# A nanobody against a Bacillota zinc-binding domain-containing protein

The starting design was a nanobody (VHH) modelled against the strands and adjoining loops of a zinc-binding domain-containing protein from Bacillota. Every structure and binding outcome here came from computation rather than experiment.

Target sequence: MDKNGVIEFRCKKCGRHFWDYLIQNDDNLVVVQAVCMKCDRCKRTLVLKKYTEGYLISHSKKGVFKL

Starting nanobody: EVQLLESGGGEVQPGGSLRLSCAASGFLISSYQTSWYRQAPGKQREWVSTIGTQGKTAYAESVKGRFTISRDNAKNTLYLQMSSLRAEDTAVYYCATLNKKKNRGSTSFLYQYWGQGTLVTVKP

This is the structural model for those sequences.
């Protein structure tokens, strides 16, 4: 989370950029949970678990969170 | 159904100003992060600015101090006030939001929704 407080979400398999998320400085804010998504490049279907801002910050590397 | 409709693009001289609008329907603009992106001819789409659900804003370094993102929750509309425009700001500008689409009843998929874009041309 180095650039402007933004985390990039990317596919861990193919690197496809999904979206950008702006940190709101609330570690407990639930960003996403209980939804599916599909990578349009590698065609993986993902079931997204509960991701809070605190979790995203602590598990991102150089502003990138990989799904 | 989530829909985003940009307007306000046009031609402007260097140093000029424009205000872009993005009318949202199918969701409350205050409940989701909304962003502006832009794409110049032959280039990749790039992030410009985001406003979060709690009102924090962020900007790409190339536009800081010149562009201001805002929203009007009563009108369900996102804005981008652009000032001190330069030739390199010429692009199609898109608003975007991450939102759910129900597949069948209770199943939801997460999508990045995009508007159709509005063209900003900064003349030489």
């Amino acid at each position: 989370m180095d650039k402007n407080g933004v985390i990039e979400f990317r596919c861990k398999k193919c690197g496809r950029h999904f979206w950008d998320y702006l940190i709101q400085n609330d570690d407990n804010l639930v960003v996403v949970q209980a939804v599916c998504m599909k990578c349009d490049r590698c065609k993986r279907t993902l079931v997204l678990k509960k991701y809070t801002e605190g979790y995203l910050i602590s598990h991102s590397k150089k502003g990138v969170f990989k799904l | 159904e989530v829909q985003l409709l940009e307007s306000g693009g046009g031609e402007v001289q260097p140093g000029g100003s424009l205000r872009l609008s993005c009318a949202a329907s199918g969701f409350l603009i205050s409940s989701y992060q909304t962003s502006w992106y832009r794409q110049a001819p032959g280039k990749q789409r790039e992030w410009v600015s985001t406003i979060g659900t709690q009102g924090k804003t962020a900007y790409a370094e190339s536009v800081k101090g010149r562009f201001t993102i805002s929203r009007d929750n009563a009108k369900n509309t996102l804005y981008l006030q652009m000032s001190s425009l330069r030739a390199e700001d010429t692009a199609v500008y898109y608003c975007a939001t991450l939102n759910k689409k129900k597949n069948r009843g209770s199943t939801s998929f997460l999508y990045q929704y995009w508007g159709q874009g509005t063209l900003v041309t900064v003349k030489p």

Residues are numbered sequentially along each chain, not by an antibody scheme. The binder's Gln33, in CDR1, lay against target Tyr21 and Leu22, while CDR2 covered target Leu22 and Gln24. In the framework, Tyr37 hydrogen-bonded to target Asp20, Lys64 did so to target Asn4, and Trp47 rested on target Asn4 and Val6. CDR3 spanned target Trp19, Val35, Met37 and Thr45 and paired its backbone with that of target Cys36.

Each candidate was made from, and compared with, the best design up to that point, called the parent.

## CDR3 along the Cys36 strand

With binder Phe109 changed to Ser, the predicted association with the target deteriorated sharply. The phenyl ring had lain against target Cys36, Met37 and Thr45, and the candidate could not be placed reliably. A small, polar serine probably left that largely nonpolar patch uncovered.

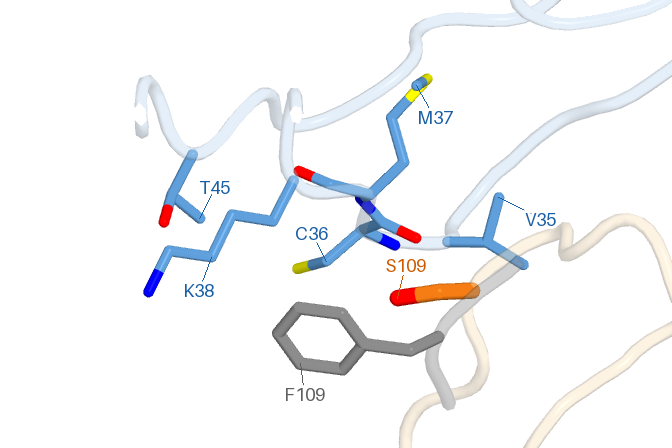
Phe109 to Ser is overlaid on the parent's pose, with the old side chain gray, the new one orange, and target residues including Cys36, Met37 and Thr45 blue. Here and below, any dashes link polar atoms that lie close in one sampled model; the discussion ignores those that don't recur across predictions.

When binder Phe109 to Tyr was applied, computed binding went down, and the pose became uncertain. Tyrosine keeps the ring but adds a hydroxyl, which may have lacked room or a hydrogen-bond partner near target Met37 and Thr45.

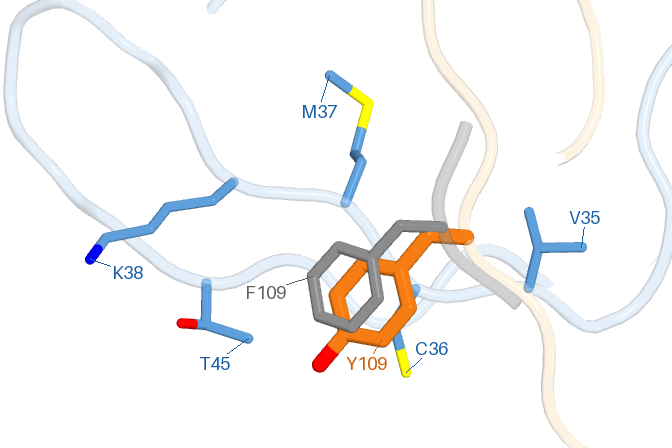
Phe109 to Tyr is shown beside target Cys36, Met37, Lys38 and Thr45.

Computed against the parent, binder Phe109 to Leu was negative for binding. No dependable pose emerged. Leucine is hydrophobic but smaller and branched, so the patch around target Met37 seemed to favor the size and flat shape of phenylalanine as well as its nonpolar character.

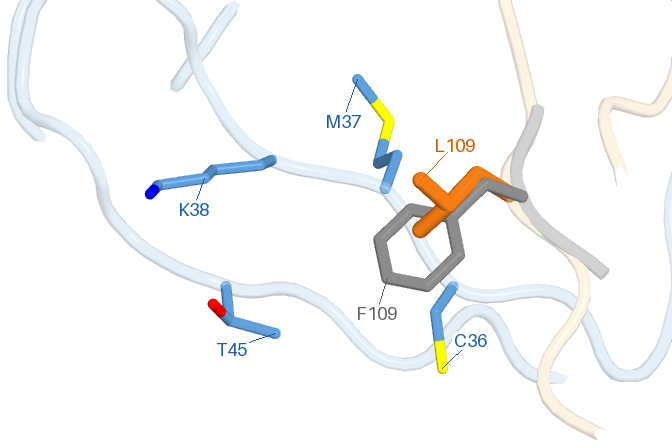
Phe109 to Leu appears with target Cys36, Met37, Lys38 and Thr45.

With binder Leu110 changed to Phe, the modelled association weakened. Leucine had touched target Trp19 and Val35 while its backbone hydrogen-bonded to that of target Cys36. The larger ring may have suited this site less well, though the candidate's placement was too uncertain to show how. The starting design remained the parent.

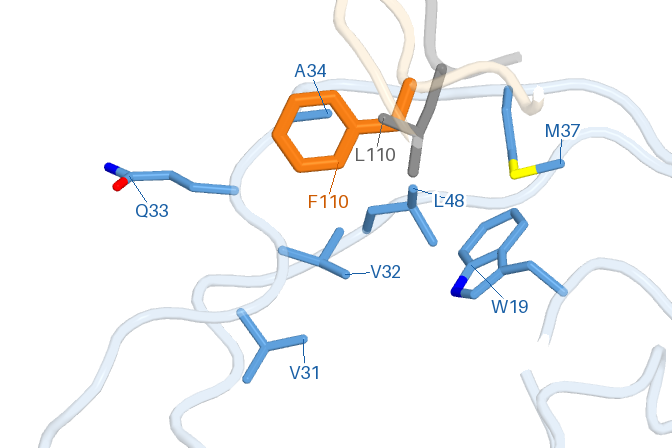
Leu110 to Phe is drawn among target Trp19, Val32, Met37 and Leu48.

## The Leu22 to Gln24 edge and the Trp19 face

When binder Gln54 to Asn and Leu98 to Asn were applied together, predicted binding went up, and this candidate became the parent. Asn54 kept the contacts with target Gln24 and added a hydrogen bond to its backbone, while Asn98 still lay against target Trp19. Binder Thr53 gained a backbone hydrogen bond to Gln24, and binder Tyr37 and Trp47 made new contacts with target Asp20, although binder Lys56 and Leu110 lost touch with target Gln24 and Val35, respectively. The shorter amide at 54 may have seated CDR2 better, but neither replacement was tested alone.

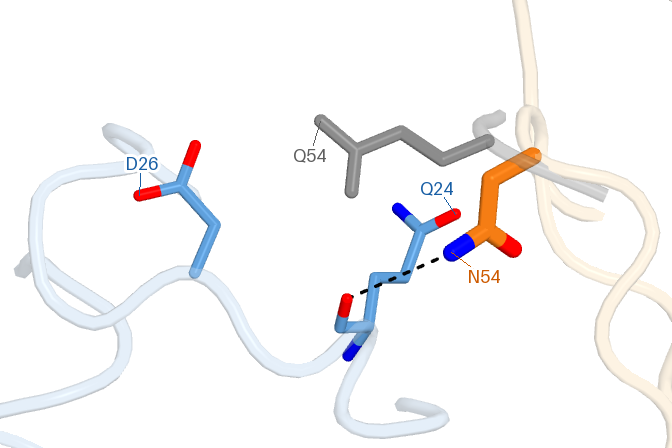
Gln54 to Asn is shown next to target Gln24 and Asp26.

In the computed comparison, binder Asn54 to Gln with Lys100 to Met was negative for binding. Their respective contacts with target Gln24 and Val35 no longer persisted. Binder Thr53 also lost its hydrogen bonds to Gln24, and binder Ala58 left target Leu22. New packing of binder Lys101 and Leu110 on Val35, and of binder Tyr37 on target His17, apparently did not compensate.

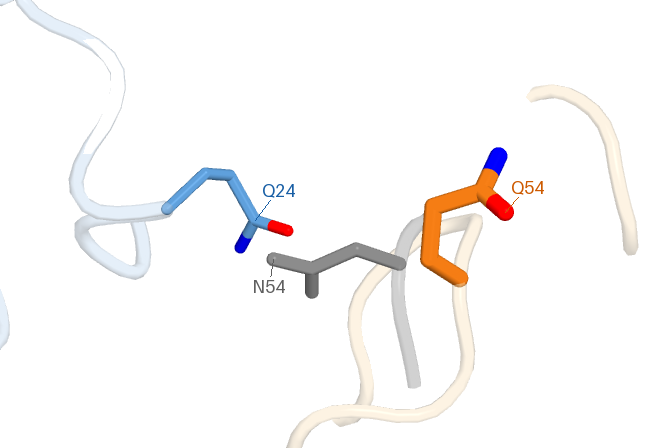
Asn54 to Gln is shown beside target Gln24.

With binder Gln33 changed to Trp and Lys56 to Thr, the predicted association deteriorated greatly. Both original residues had combined packing on target Leu22 with a hydrogen bond to the target backbone, Gln33 at Leu22 and Lys56 at Ile23. The candidate had no reliable pose. A bulky indole and a short threonine probably could not reproduce that arrangement, though either might have caused most of the loss.

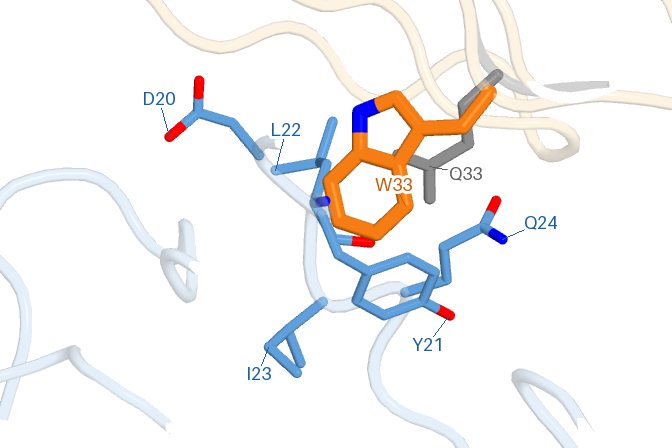
Gln33 to Trp is overlaid on the parent's pose near target Tyr21, Leu22 and Ile23.

When binder Asn54 to Gly and Leu110 to Phe were applied, modelled binding fell. Gly54 only grazed target Gln24, and binder Thr53 lost its hydrogen bonds there. Phe110 kept the backbone bond to target Cys36 and touched target Trp19, Val32 and Val35. The ring could therefore be accommodated, but wider contact did not ensure a better candidate, and both replacements may have contributed to the decline.

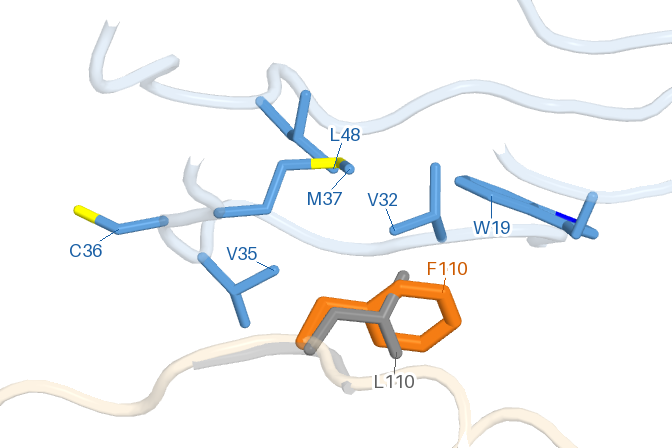
Leu110 to Phe appears among target Trp19, Val32, Val35 and Cys36.

Computed against the parent, binder Gln112 to Met was positive for binding, and it was carried forward. Glutamine had only brushed target Phe18 and Trp19, whereas methionine settled against Trp19. A flexible, nonpolar thioether suits an indole ring, which plausibly outweighed the loss of the hydrogen bond from binder Tyr37 to the backbone of target Asp20.

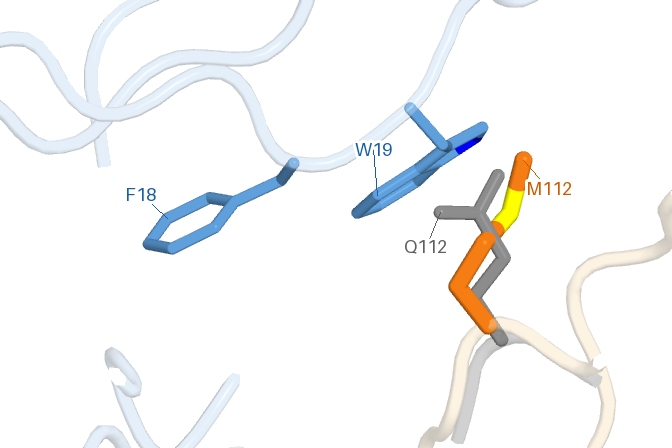
Gln112 to Met is shown with target Phe18 and Trp19.

## Backbone contacts and packing across CDR2 and CDR3

With binder Lys56 changed to Tyr and Lys100 to Leu, the predicted association became far weaker. Lys56 had lain on target Leu22 and bonded to the backbone of target Ile23, while Lys100 had rested on target Val35. Lysine offers a slender hydrocarbon chain with a charged tip, a combination neither replacement supplied. That may have mattered, but no trustworthy pose was available to confirm it.

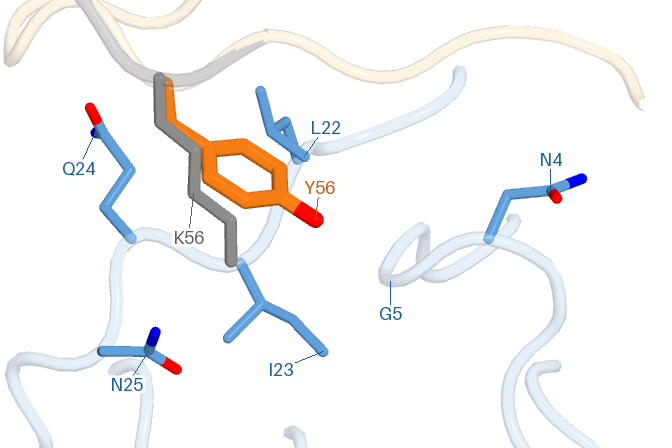
Lys56 to Tyr is overlaid on the parent's pose near target Asn4, Leu22, Ile23 and Gln24.

When binder Asn54 to Ser and Ser108 to Pro were applied, computed binding dropped steeply, and the placement was unresolved. Asn54 had engaged target Gln24, and Ser108 had paired backbone to backbone with target Cys36. Proline restricts the main chain and lacks an amide hydrogen, so it may have disrupted that pairing. Serine at 54 may also have been too short to stand in for asparagine.

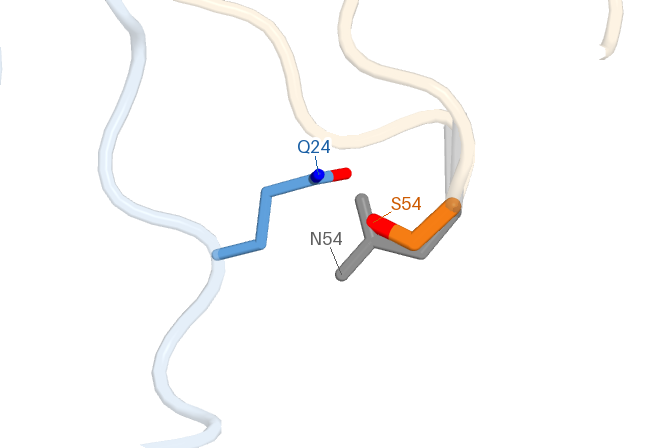
Asn54 to Ser is overlaid on the parent's pose beside target Gln24.

Set against the parent, binder Lys56 to Asn with Lys100 to Ile was computed to be strongly negative for binding. The former contacts with target Leu22, Ile23 and Val35 could not be followed, because the pose was doubtful. Asparagine perhaps lacked the reach to meet the Ile23 backbone, but its effect could not be separated from that of the branched, uncharged isoleucine.

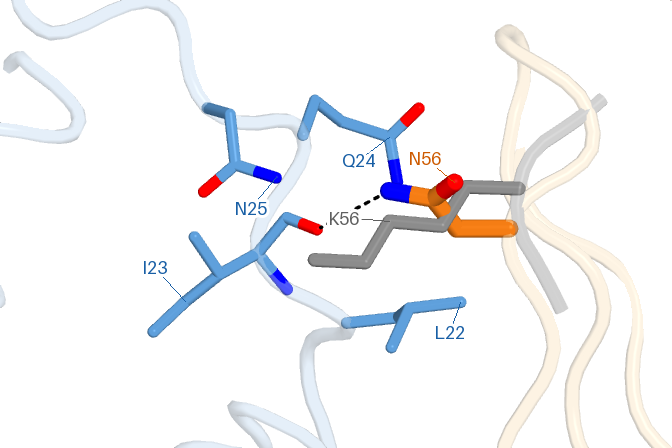
Lys56 to Asn is drawn with target Leu22, Ile23, Gln24 and Asn25.

With binder Asn98 changed to Met and Ser108 to Asn, the modelled association improved, and this candidate became the parent. Met98 still lay on target Trp19, and Asn108 retained the backbone bond to target Cys36. Binder Leu110 left Trp19 and gained contact with target Val32 and Met37. Methionine may have covered the indole better and let the nearby nonpolar groups repack, although the gain could be assigned only to the pair.

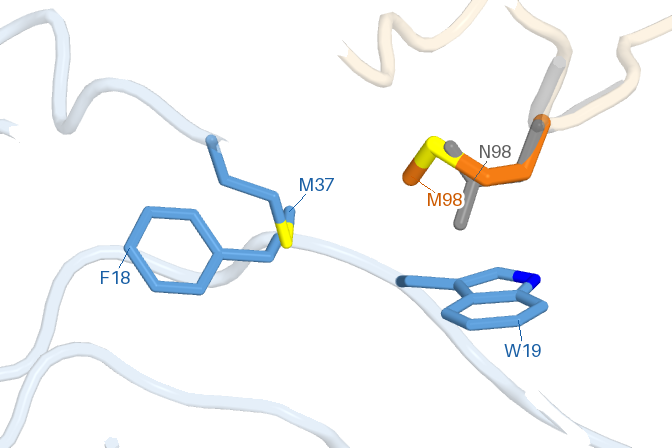
Asn98 to Met is shown with target Phe18, Trp19 and Met37.

When binder Gly52 to Tyr was applied, predicted binding went down sharply. Glycine had made only glancing contact with target Leu22 and Gln24, and the candidate had no convincing pose. The absence of a side chain probably allowed CDR2 to approach closely or adopt the shape it needed, so sparse contact did not necessarily mean spare room.

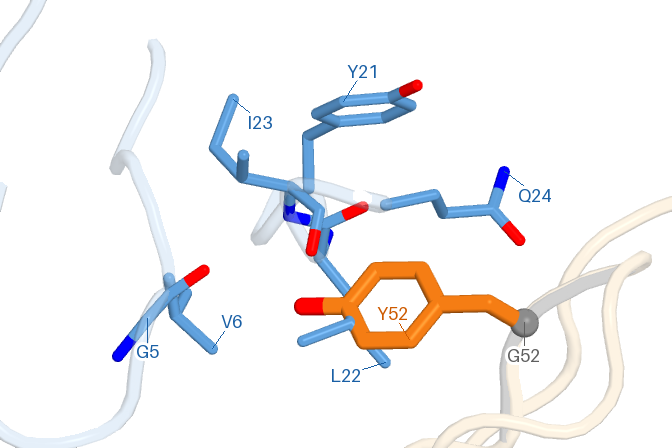
Gly52 to Tyr is overlaid on the parent's pose near target Val6, Tyr21, Leu22 and Gln24.

Computed against the parent, binder Thr107 to Gly with Leu110 to Gly was strongly negative for binding. Thr107 had touched target Cys36, while Leu110 had bonded to its backbone and nestled among target Val32, Val35 and Met37. The candidate could not be positioned with confidence. The glycines likely both removed packing surface and made CDR3 more flexible.

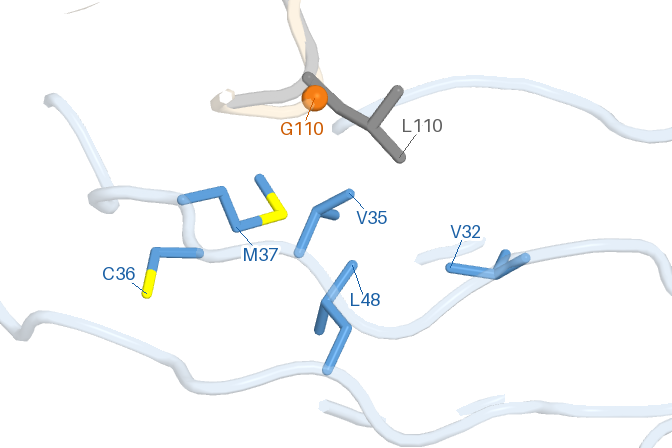
Leu110 to Gly appears among target Val32, Val35, Cys36 and Met37.

With binder Met98 changed to Leu and Asn108 to Arg, the predicted association deteriorated, and the parent was retained. Leu98 still met target Trp19, and Arg108 kept the backbone bond to target Cys36, so the contacts did not explain the decline.

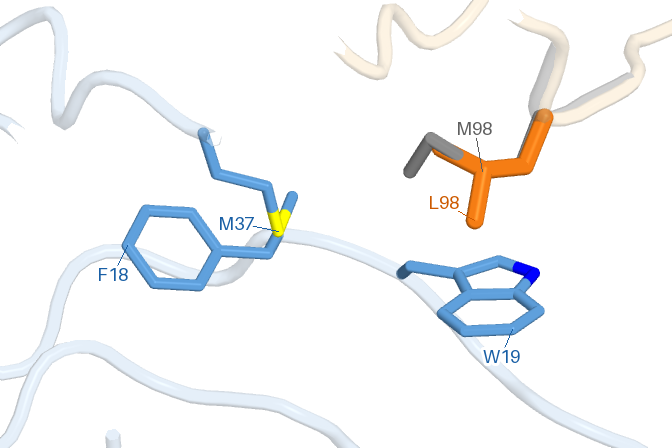
Met98 to Leu is shown with target Phe18, Trp19 and Met37.

## The interface as a whole

The best design overall carried Gln54 to Asn, Leu98 to Met, Ser108 to Asn and Gln112 to Met relative to the start. Its predicted binding was far better than that of the starting design, and its interface was modelled with confidence.

Final nanobody: EVQLLESGGGEVQPGGSLRLSCAASGFLISSYQTSWYRQAPGKQREWVSTIGTNGKTAYAESVKGRFTISRDNAKNTLYLQMSSLRAEDTAVYYCATMNKKKNRGSTNFLYMYWGQGTLVTVKP

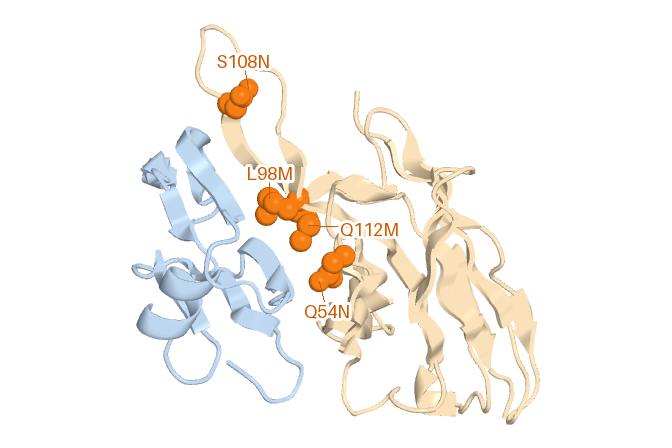
The whole final complex is shown with the target pale blue, the binder pale orange, and the side chains that differ from the start as orange spheres.

In CDR3, the predictions favored nonpolar packing around a backbone pairing between binder positions 108 and 110 and target Cys36. Binder Phe109 was preferred to Ser, Tyr and Leu, and Leu110 to Phe. Target Trp19 was best served by binder methionines at 98 and 112, though only the benefit of Met112 was isolated.

Along target Leu22 to Gln24, the predictions favored polar side chains able to hydrogen-bond at the appropriate reach: binder Gln33, Thr53, Asn54 and Lys56, with glycine kept at 52. Binder Thr50 and Ala58 added packing on Leu22, while framework Tyr37, Trp47 and Lys64 extended the interface over target Asp20, Val6 and Asn4.

The clearest changes to avoid were a bulky ring at binder position 52 and a small polar residue at 109. On evidence from paired replacements only, the predictions also favored keeping Gln33, Asn54 and the lysines at 56 and 100, and avoiding proline at 108 or glycines at 107 and 110.